A minibinder against a probable Co/Zn/Cd efflux protein

The binder covers a patch of loops on a probable Co/Zn/Cd efflux system membrane fusion protein from Flavobacteriaceae, where methionine and phenylalanine side chains lie among asparagines and charged residues. All structures and outcomes here are computed, and none has been confirmed by experiment.

Target sequence: MKKLKITIATLSILIAFSCKDAHQDAQVESNEVEQISEKEQQTAEVSFSKDMTGKLWNNYLKVKTALVESDAEKVQAAAQSLSQNFSEQQEELKSIAQQMASTDDLDKQRELFSKINEQAESLFKNELNNGTIYKQYCPMAFNNTGGYWFSDVDQIRNPYFGDRMLKCGNVAETIKK

Starting binder: SILEIVEDAFDAISLEGKTSLEVIDDVYEYLEAEYGEETAKTYFKESPEFAYLFHQVYFKRMAELAAAAQ

Modelled complex:
């Protein structure tokens, strides 16, 4: 007598193929588009005509941030790096940065930073290749002598007073390329 | 108004013989006494309007002081 019937329906193969392929393809395409968009949005950075001036600027901003935070040890570390970016033809700027690195006296570091700003202004202005930098000013700094600094943002965060008067100042000049 | 707060602080302190930093510290102490520590910190740390009005009133009062000394 005959044996009859193989009734095995396997449904798992069809479901697995459909779900996995659709999900993976959609996720990969979404990620690629998002990455491209982020790169395009990040192209408007400050840049300088010489690579070394770009390194100077980055370390200068670190010095400024450490002064805003009133952190003399961070100032010393950032000023040491900044001093190495100055050439022998920028001898006075180099010497000022070295003095900032060699002291833990925040008031002295702020006085030296003011001297750097006086002497570095033409370097930053003449070599700016792309983007915007801001010359900022606080009239109360140094017992009303006043103090300048440079920033990559127009928001005031005062490096001469820190939290004691953080918003003291205004944008004195917008330098744009 | 922030202007009234700043003018009241400068009415309450003496400017004669003080550095700009001493004046900042005296105004902070006034605000701390009148409004509490967190309010005083917020003005000095977070308020561009306070900082601007501080400058205007301070230098106006300094000019008046200098004129009176002549």
């Amino acid at each position: 007598m005959k044996k009859l019937k193989i009734t095995i329906a396997t449904l798992s193969i069809l479901i697995a193929f459909s779900c996995k392929d659709a999900h993976q393809d959609a996720q990969v395409e979404s990620n690629e588009v998002e990455q491209i968009s982020e790169k395009e949005q990040q192209t408007a950075e400050v840049s300088f005509s010489k690579d070394m001036t770009g390194k100077l600027w980055n370390n200068y901003l670190k010095v400024k941030t450490a002064l805003v935070e009133s952190d003399a040890e961070k100032v010393q570390a950032a000023a040491q790096s900044l001093s190495q970016n100055f050439s022998e033809q920028q001898e006075e700027l180099k010497s000022i940065a070295q003095q900032m690195a060699s002291t833990d006296d925040l008031d002295k570091q702020r006085e030296l930073f003011s001297k750097i700003n006086e002497q570095a202004e033409s370097l930053f202005k003449n070599e700016l290749n792309n983007g915007t930098i801001y010359k900022q000013y606080c009239p109360m700094a140094f017992n009303n002598t006043g103090g300048y600094w440079f920033s990559d943002v127009d928001q005031i965060r005062n490096p001469y007073f820190g939290d004691r008067m953080l918003k003291c100042g205004n944008v004195a000049e917008t330098i744009k390329k | 108004s922030i202007l009234e707060i700043v003018e009241d602080a400068f009415d309450a302190i003496s400017l004669e013989g003080k550095t700009s930093l001493e004046v900042i510290d005296d105004v902070y102490e006034y605000l701390e006494a009148e409004y509490g520590e967190e309010t005083a910190k917020t003005y000095f740390k977070e308020s561009p309007e306070f900082a601007y009005l501080f400058h205007q009133v301070y230098f106006k009062r300094m000019a008046e002081l200098a004129a009176a000394a002549q």

The binder has 70 residues, so every residue numbered above 100 is the target's. Initially, helices 2 and 4 cover Met140, Phe161 and Met165, while Asp25 and Lys45 form salt bridges with Arg164 and Asp163, respectively.

Carrying phenylalanine in place of Ile24 and alanine in place of Pro48, the first variant probably binds far more weakly than the starting design. Phe24 keeps isoleucine's partners, but Ala48 only grazes Lys167, and Ser20 stops packing against Met140. Either loss may matter, and the starting design stays.

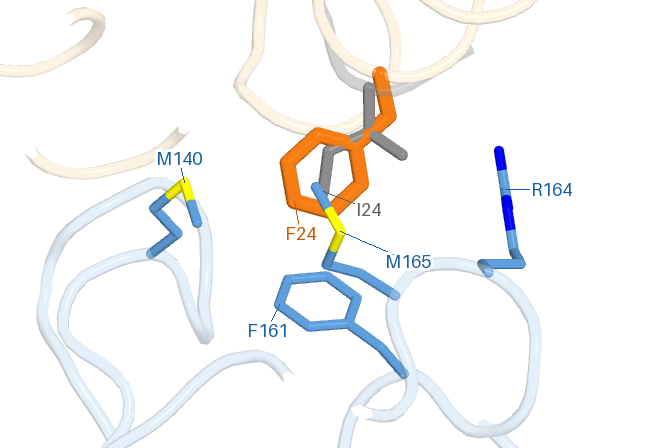
Phenylalanine in place of Ile24 near Met140, Phe161 and Met165, with the old side chain gray, the new orange and target residues blue. Each close-up shows one of several predicted models, with close polar atoms joined by dashes; the text follows the consensus of the predictions, so the two can differ.

With methionine in place of Tyr58 and leucine in place of Met62, both in helix 4, predicted binding comes out stronger. Met58 keeps Met140 but gives up tyrosine's hydrogen bond to Asn144, and position 62 remains peripheral. Ala51 gains Cys168 while helix 2 loses some packing, so the contacts offer no clear explanation. This becomes the best design so far.

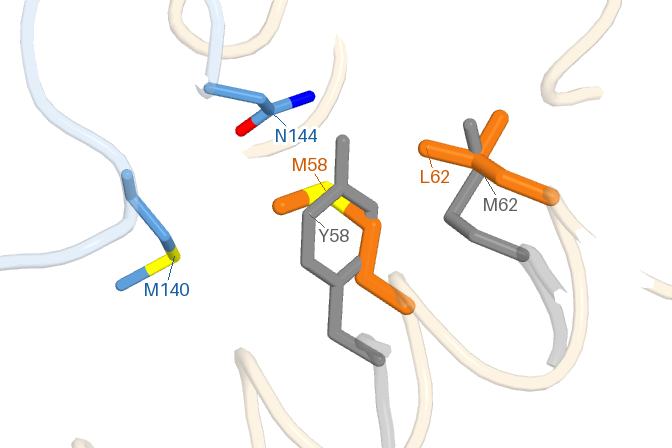
Methionine in place of Tyr58 and leucine in place of Met62, near Met140 and Asn144.

Swapped into that design, methionine in place of Lys45 and proline in place of Phe50 severely impair modelled binding. No reliable pose emerges. Methionine cannot keep the salt bridge to Asp163, and proline removes a ring from Met165 and may distort helix 4.

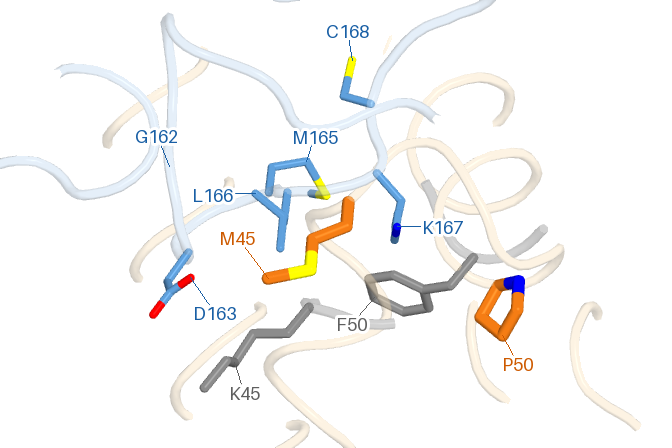
Methionine in place of Lys45 and proline in place of Phe50, overlaid on the earlier pose near Asp163 and Met165.

The variant with arginine in place of Asp25, leucine in place of Lys45, alanine in place of Ser47 and methionine in place of Phe59 is predicted to perform far worse. Leu45 lies against Asp163 and Leu166, but the salt bridges to Asp163 and Arg164 vanish, a plausible cause. Position 59 also loses Pro139.

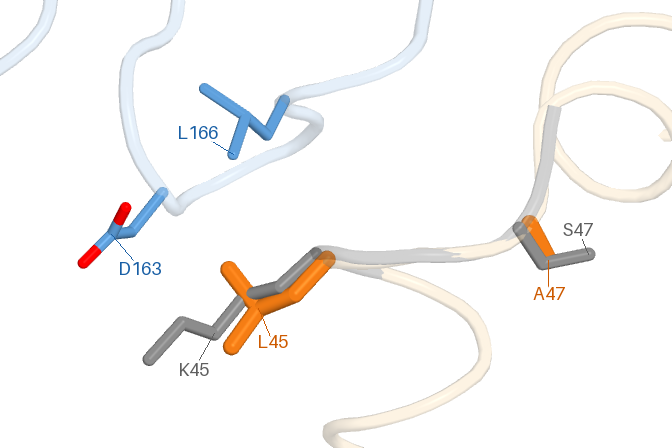
Leucine in place of Lys45 and alanine in place of Ser47, near Asp163 and Leu166.

As a result of histidine in place of Lys18, lysine in place of Glu38, phenylalanine in place of Lys45 and aspartate in place of Glu46, expected affinity decreases sharply. The binder cannot be placed with confidence. Of the replaced residues only Lys45 engages the target firmly, making its loss the leading suspect.

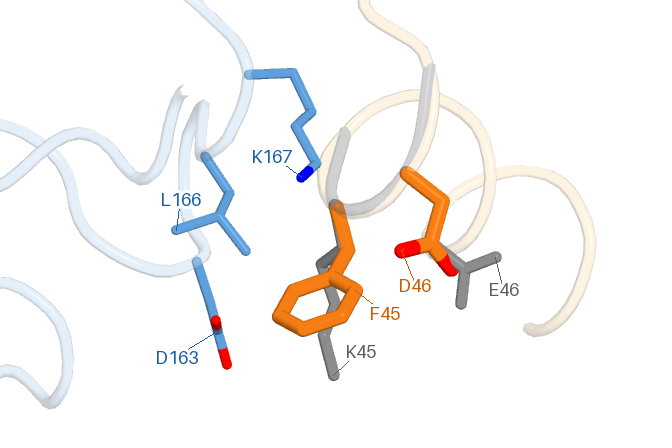
Phenylalanine in place of Lys45 and aspartate in place of Glu46, overlaid on the earlier pose near Asp163 and Lys167.

This round examines asparagine in place of Ser20 and leucine in place of Phe59. Predicted binding is enhanced. Asn20, in helix 2, keeps serine's hydrogen bonds and also bonds to Asn144, perhaps through its longer reach, while Leu59 largely withdraws. The binder shifts, bringing Leu21 and Ile24 against Arg164 and letting His55 bond to Asn144. Both mutations are carried forward.

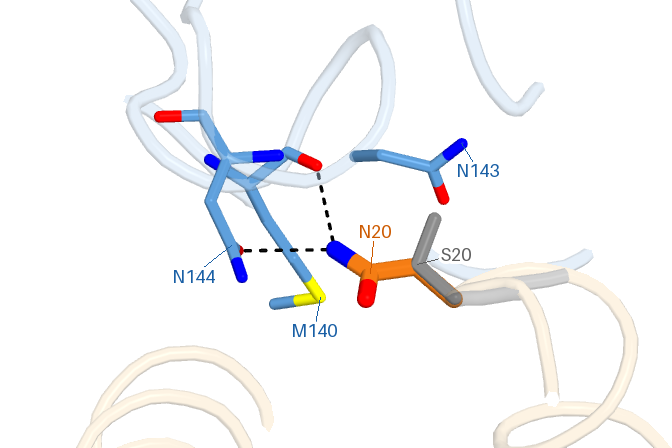
Asparagine in place of Ser20 near Met140, Asn143 and Asn144, with the old binder overlaid on the new pose.

Carrying methionine in place of Ile5, tyrosine in place of Leu21, glutamate in place of Pro48 and asparagine in place of Leu59, the binder is probably weaker than the best design so far. Tyr21 adds a hydrogen bond to the Tyr160 backbone, but the binder moves and His55 loses its bond to Asn144. Added contacts need not bring a net gain.

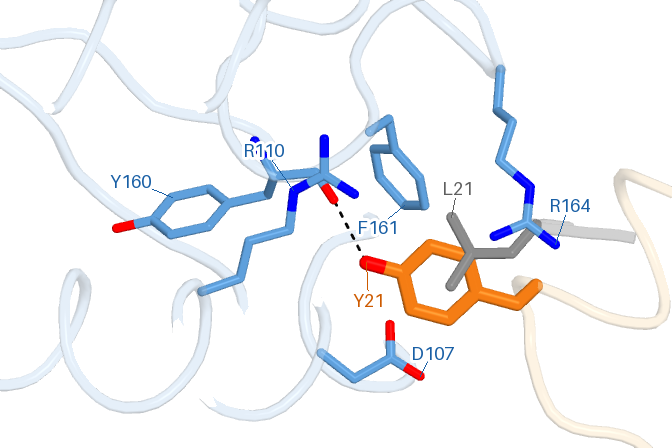
Tyrosine in place of Leu21, near Tyr160, Phe161 and Arg164.

With aspartate in place of both Asn20 and Thr42, alanine in place of Pro48 and glutamine in place of His55, computed binding comes out far weaker. Asp20 bonds to the backbone of Asn143 and Asn144 but no longer Met140, Gln55 moves its hydrogen bond from Asn144 to Pro139, and Ala48 scarcely reaches Lys167. The rearranged polar network may suit this loop less well.

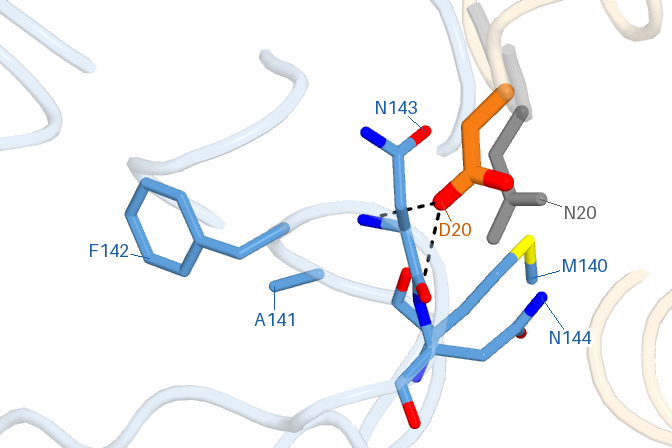
Aspartate in place of Asn20, near Met140, Asn143 and Asn144.

Swapped into the best design so far, aspartate in place of Glu46 and arginine in place of His55 greatly impair predicted binding. Position 46 stays marginal. Arg55 still covers Pro139 and Met140, but the Asn144 bond disappears and the binder shifts, suggesting that the long, charged side chain fits poorly.

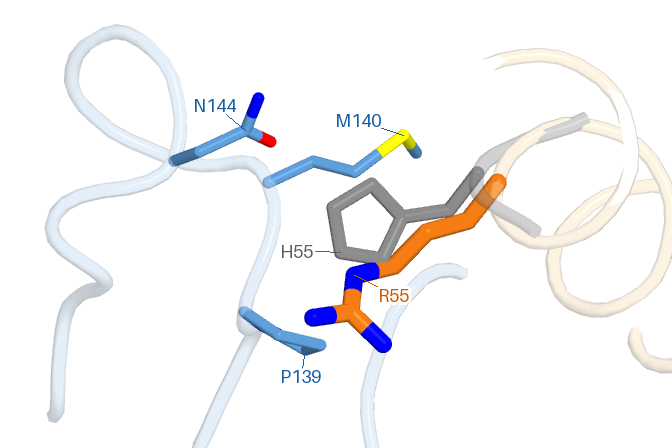
Arginine in place of His55, near Pro139, Met140 and Asn144.

The variant with alanine in place of Pro48 and tyrosine in place of Met58 is predicted to perform far worse. In an altered pose, the restored tyrosine misses Met140 and fails to recover its original hydrogen bond, while Ala48 loosens contact with Lys167. Lost packing may be responsible.

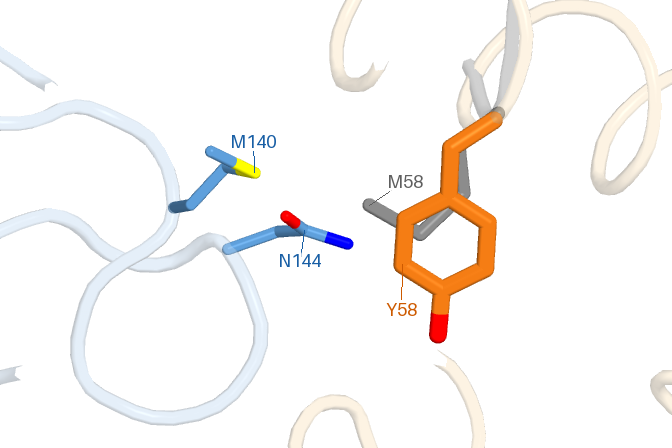
Tyrosine in place of Met58, near Met140 and Asn144.

As a result of glutamate in place of Leu21, isoleucine in place of Thr39, leucine in place of Phe54 and valine in place of His55, modelled affinity falls steeply. No dependable pose is found. A charge beside Phe161 and smaller side chains over Met140 could both erode the hydrophobic interface.

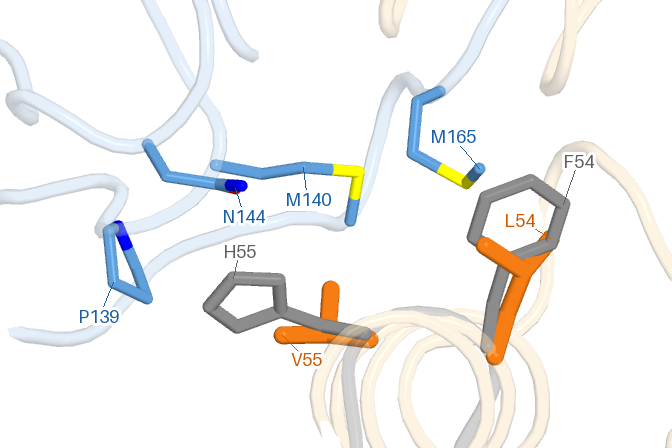
Valine in place of His55 and leucine in place of Phe54, overlaid on the earlier pose near Met140 and Met165.

Here phenylalanine in place of each of Glu4, Ile24 and Tyr28 is examined, with alanine in place of Pro48. Predicted binding is enhanced, and all four are kept. Phe24 trades Arg164 for Met140 while retaining Phe161 and Met165, nonpolar surroundings that suit a ring. Lys45 gains Leu166, although His55 loses its Asn144 bond and Ala48 only brushes Lys167. Phe4 and Phe28 make no lasting target contact. The same mutations at 24 and 48 fare badly in the first round, so their effect appears to depend on the surrounding sequence.

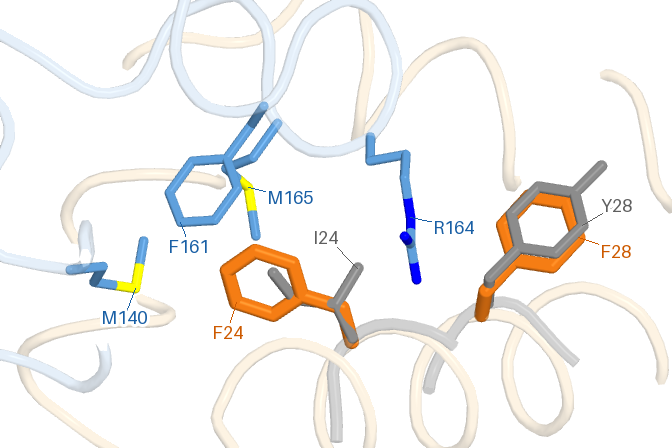
Phenylalanine in place of Ile24 and Tyr28, with target Met140, Phe161 and Met165.

Carrying leucine in place of Met58 and serine in place of Leu59, the binder is probably about as strong as the best design so far, which is retained. The pose changes, position 58 eases off Met140, Ser59 leaves the interface and Lys45 loses Leu166. These contacts seem dispensable here.

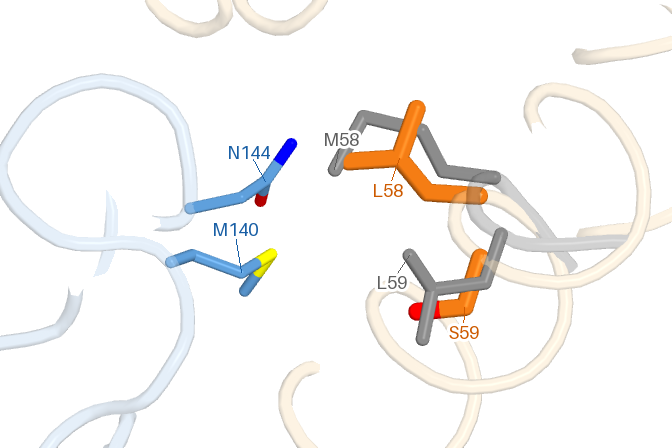
Leucine in place of Met58 and serine in place of Leu59, near Met140 and Asn144.

With lysine in place of Ala33 and glutamate in place of Tyr35, predicted binding comes out about equal, and neither is adopted. These helix 2 positions stay clear of the target before and after, which may explain the tolerance, although the binder shifts and Lys45 loses Leu166.

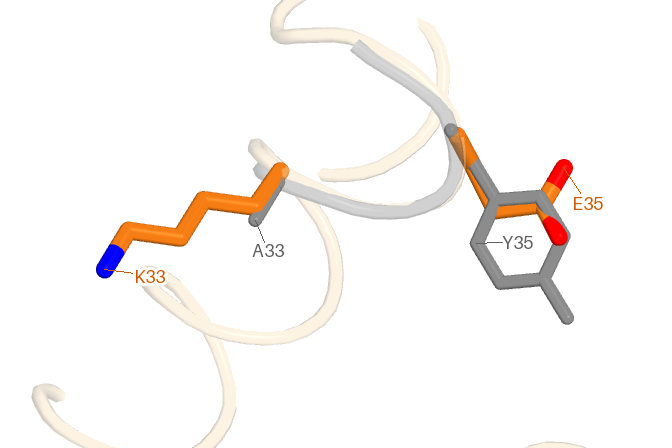
Lysine in place of Ala33 and glutamate in place of Tyr35, with no target residue close enough to draw.

Swapped into the best design so far, methionine in place of Leu21 and aspartate in place of Glu46 severely impair computed binding, leaving the pose uncertain. Leucine's branched shape may matter against Phe161 and Arg164. However, although Glu46 hardly meets Lys167, every variant with Asp46 fares badly, possibly because aspartate is less favorable in a helix.

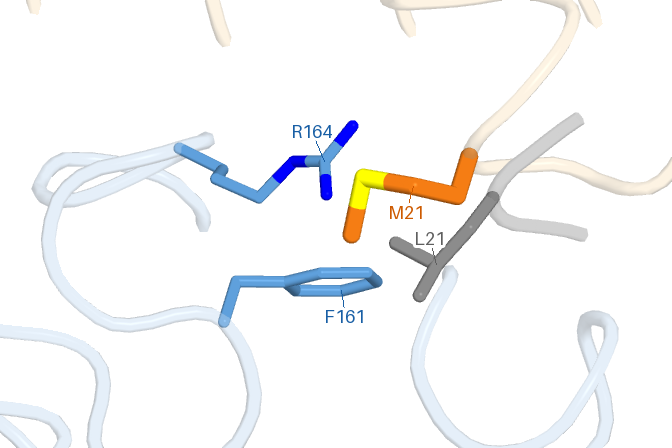
Methionine in place of Leu21, near Phe161 and Arg164.

The variant with serine in place of Asn20 and phenylalanine in place of Lys45 is predicted to perform far worse. It yields no trustworthy pose. Since earlier designs dock with Ser20, losing the Asp163 salt bridge seems a likelier cause than losing asparagine's bond to Asn144.

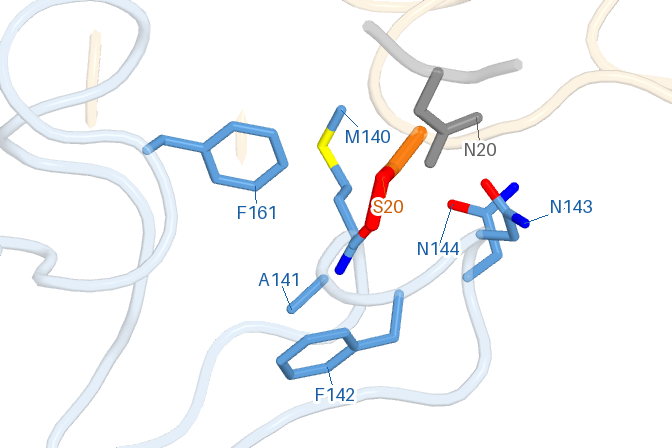
Serine in place of Asn20, near Met140, Asn143 and Asn144.

The best design overall carries Phe4, Asn20, Phe24, Phe28, Ala48, Met58, Leu59 and Leu62. It is predicted to bind far better than the starting design, with a confidently modelled interface.

Final binder: SILFIVEDAFDAISLEGKTNLEVFDDVFEYLEAEYGEETAKTYFKESAEFAYLFHQVMLKRLAELAAAAQ

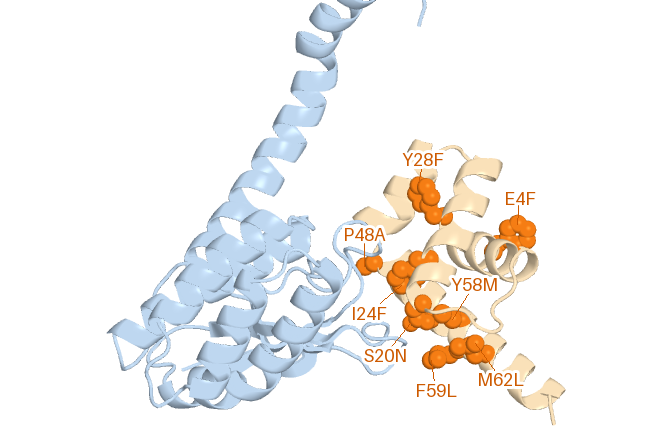
The final complex, with the target pale blue, the binder pale orange and mutated side chains as orange spheres.

The predictions favor a hydrophobic face over the target's Met140, Phe161 and Met165, built from binder Leu21, small Ala51 and phenylalanines at 24, 44, 50 and 54. Around it they favor a neutral amide at 20 bonding to Met140 and Asn144, histidine at 55 against Pro139, an acid at 25 facing Arg164 and lysine at 45 facing Asp163, with the backbone of 44 bonded to that of Leu166. Position 58 accepts methionine or leucine, and 33, 35 and 59 appear tolerant. Because no mutation is tested alone, the cautions are inferences: avoid removing the salt bridges, replacing Leu21 or His55, restoring Tyr58, or introducing aspartate at 20 or 46 or proline at 50.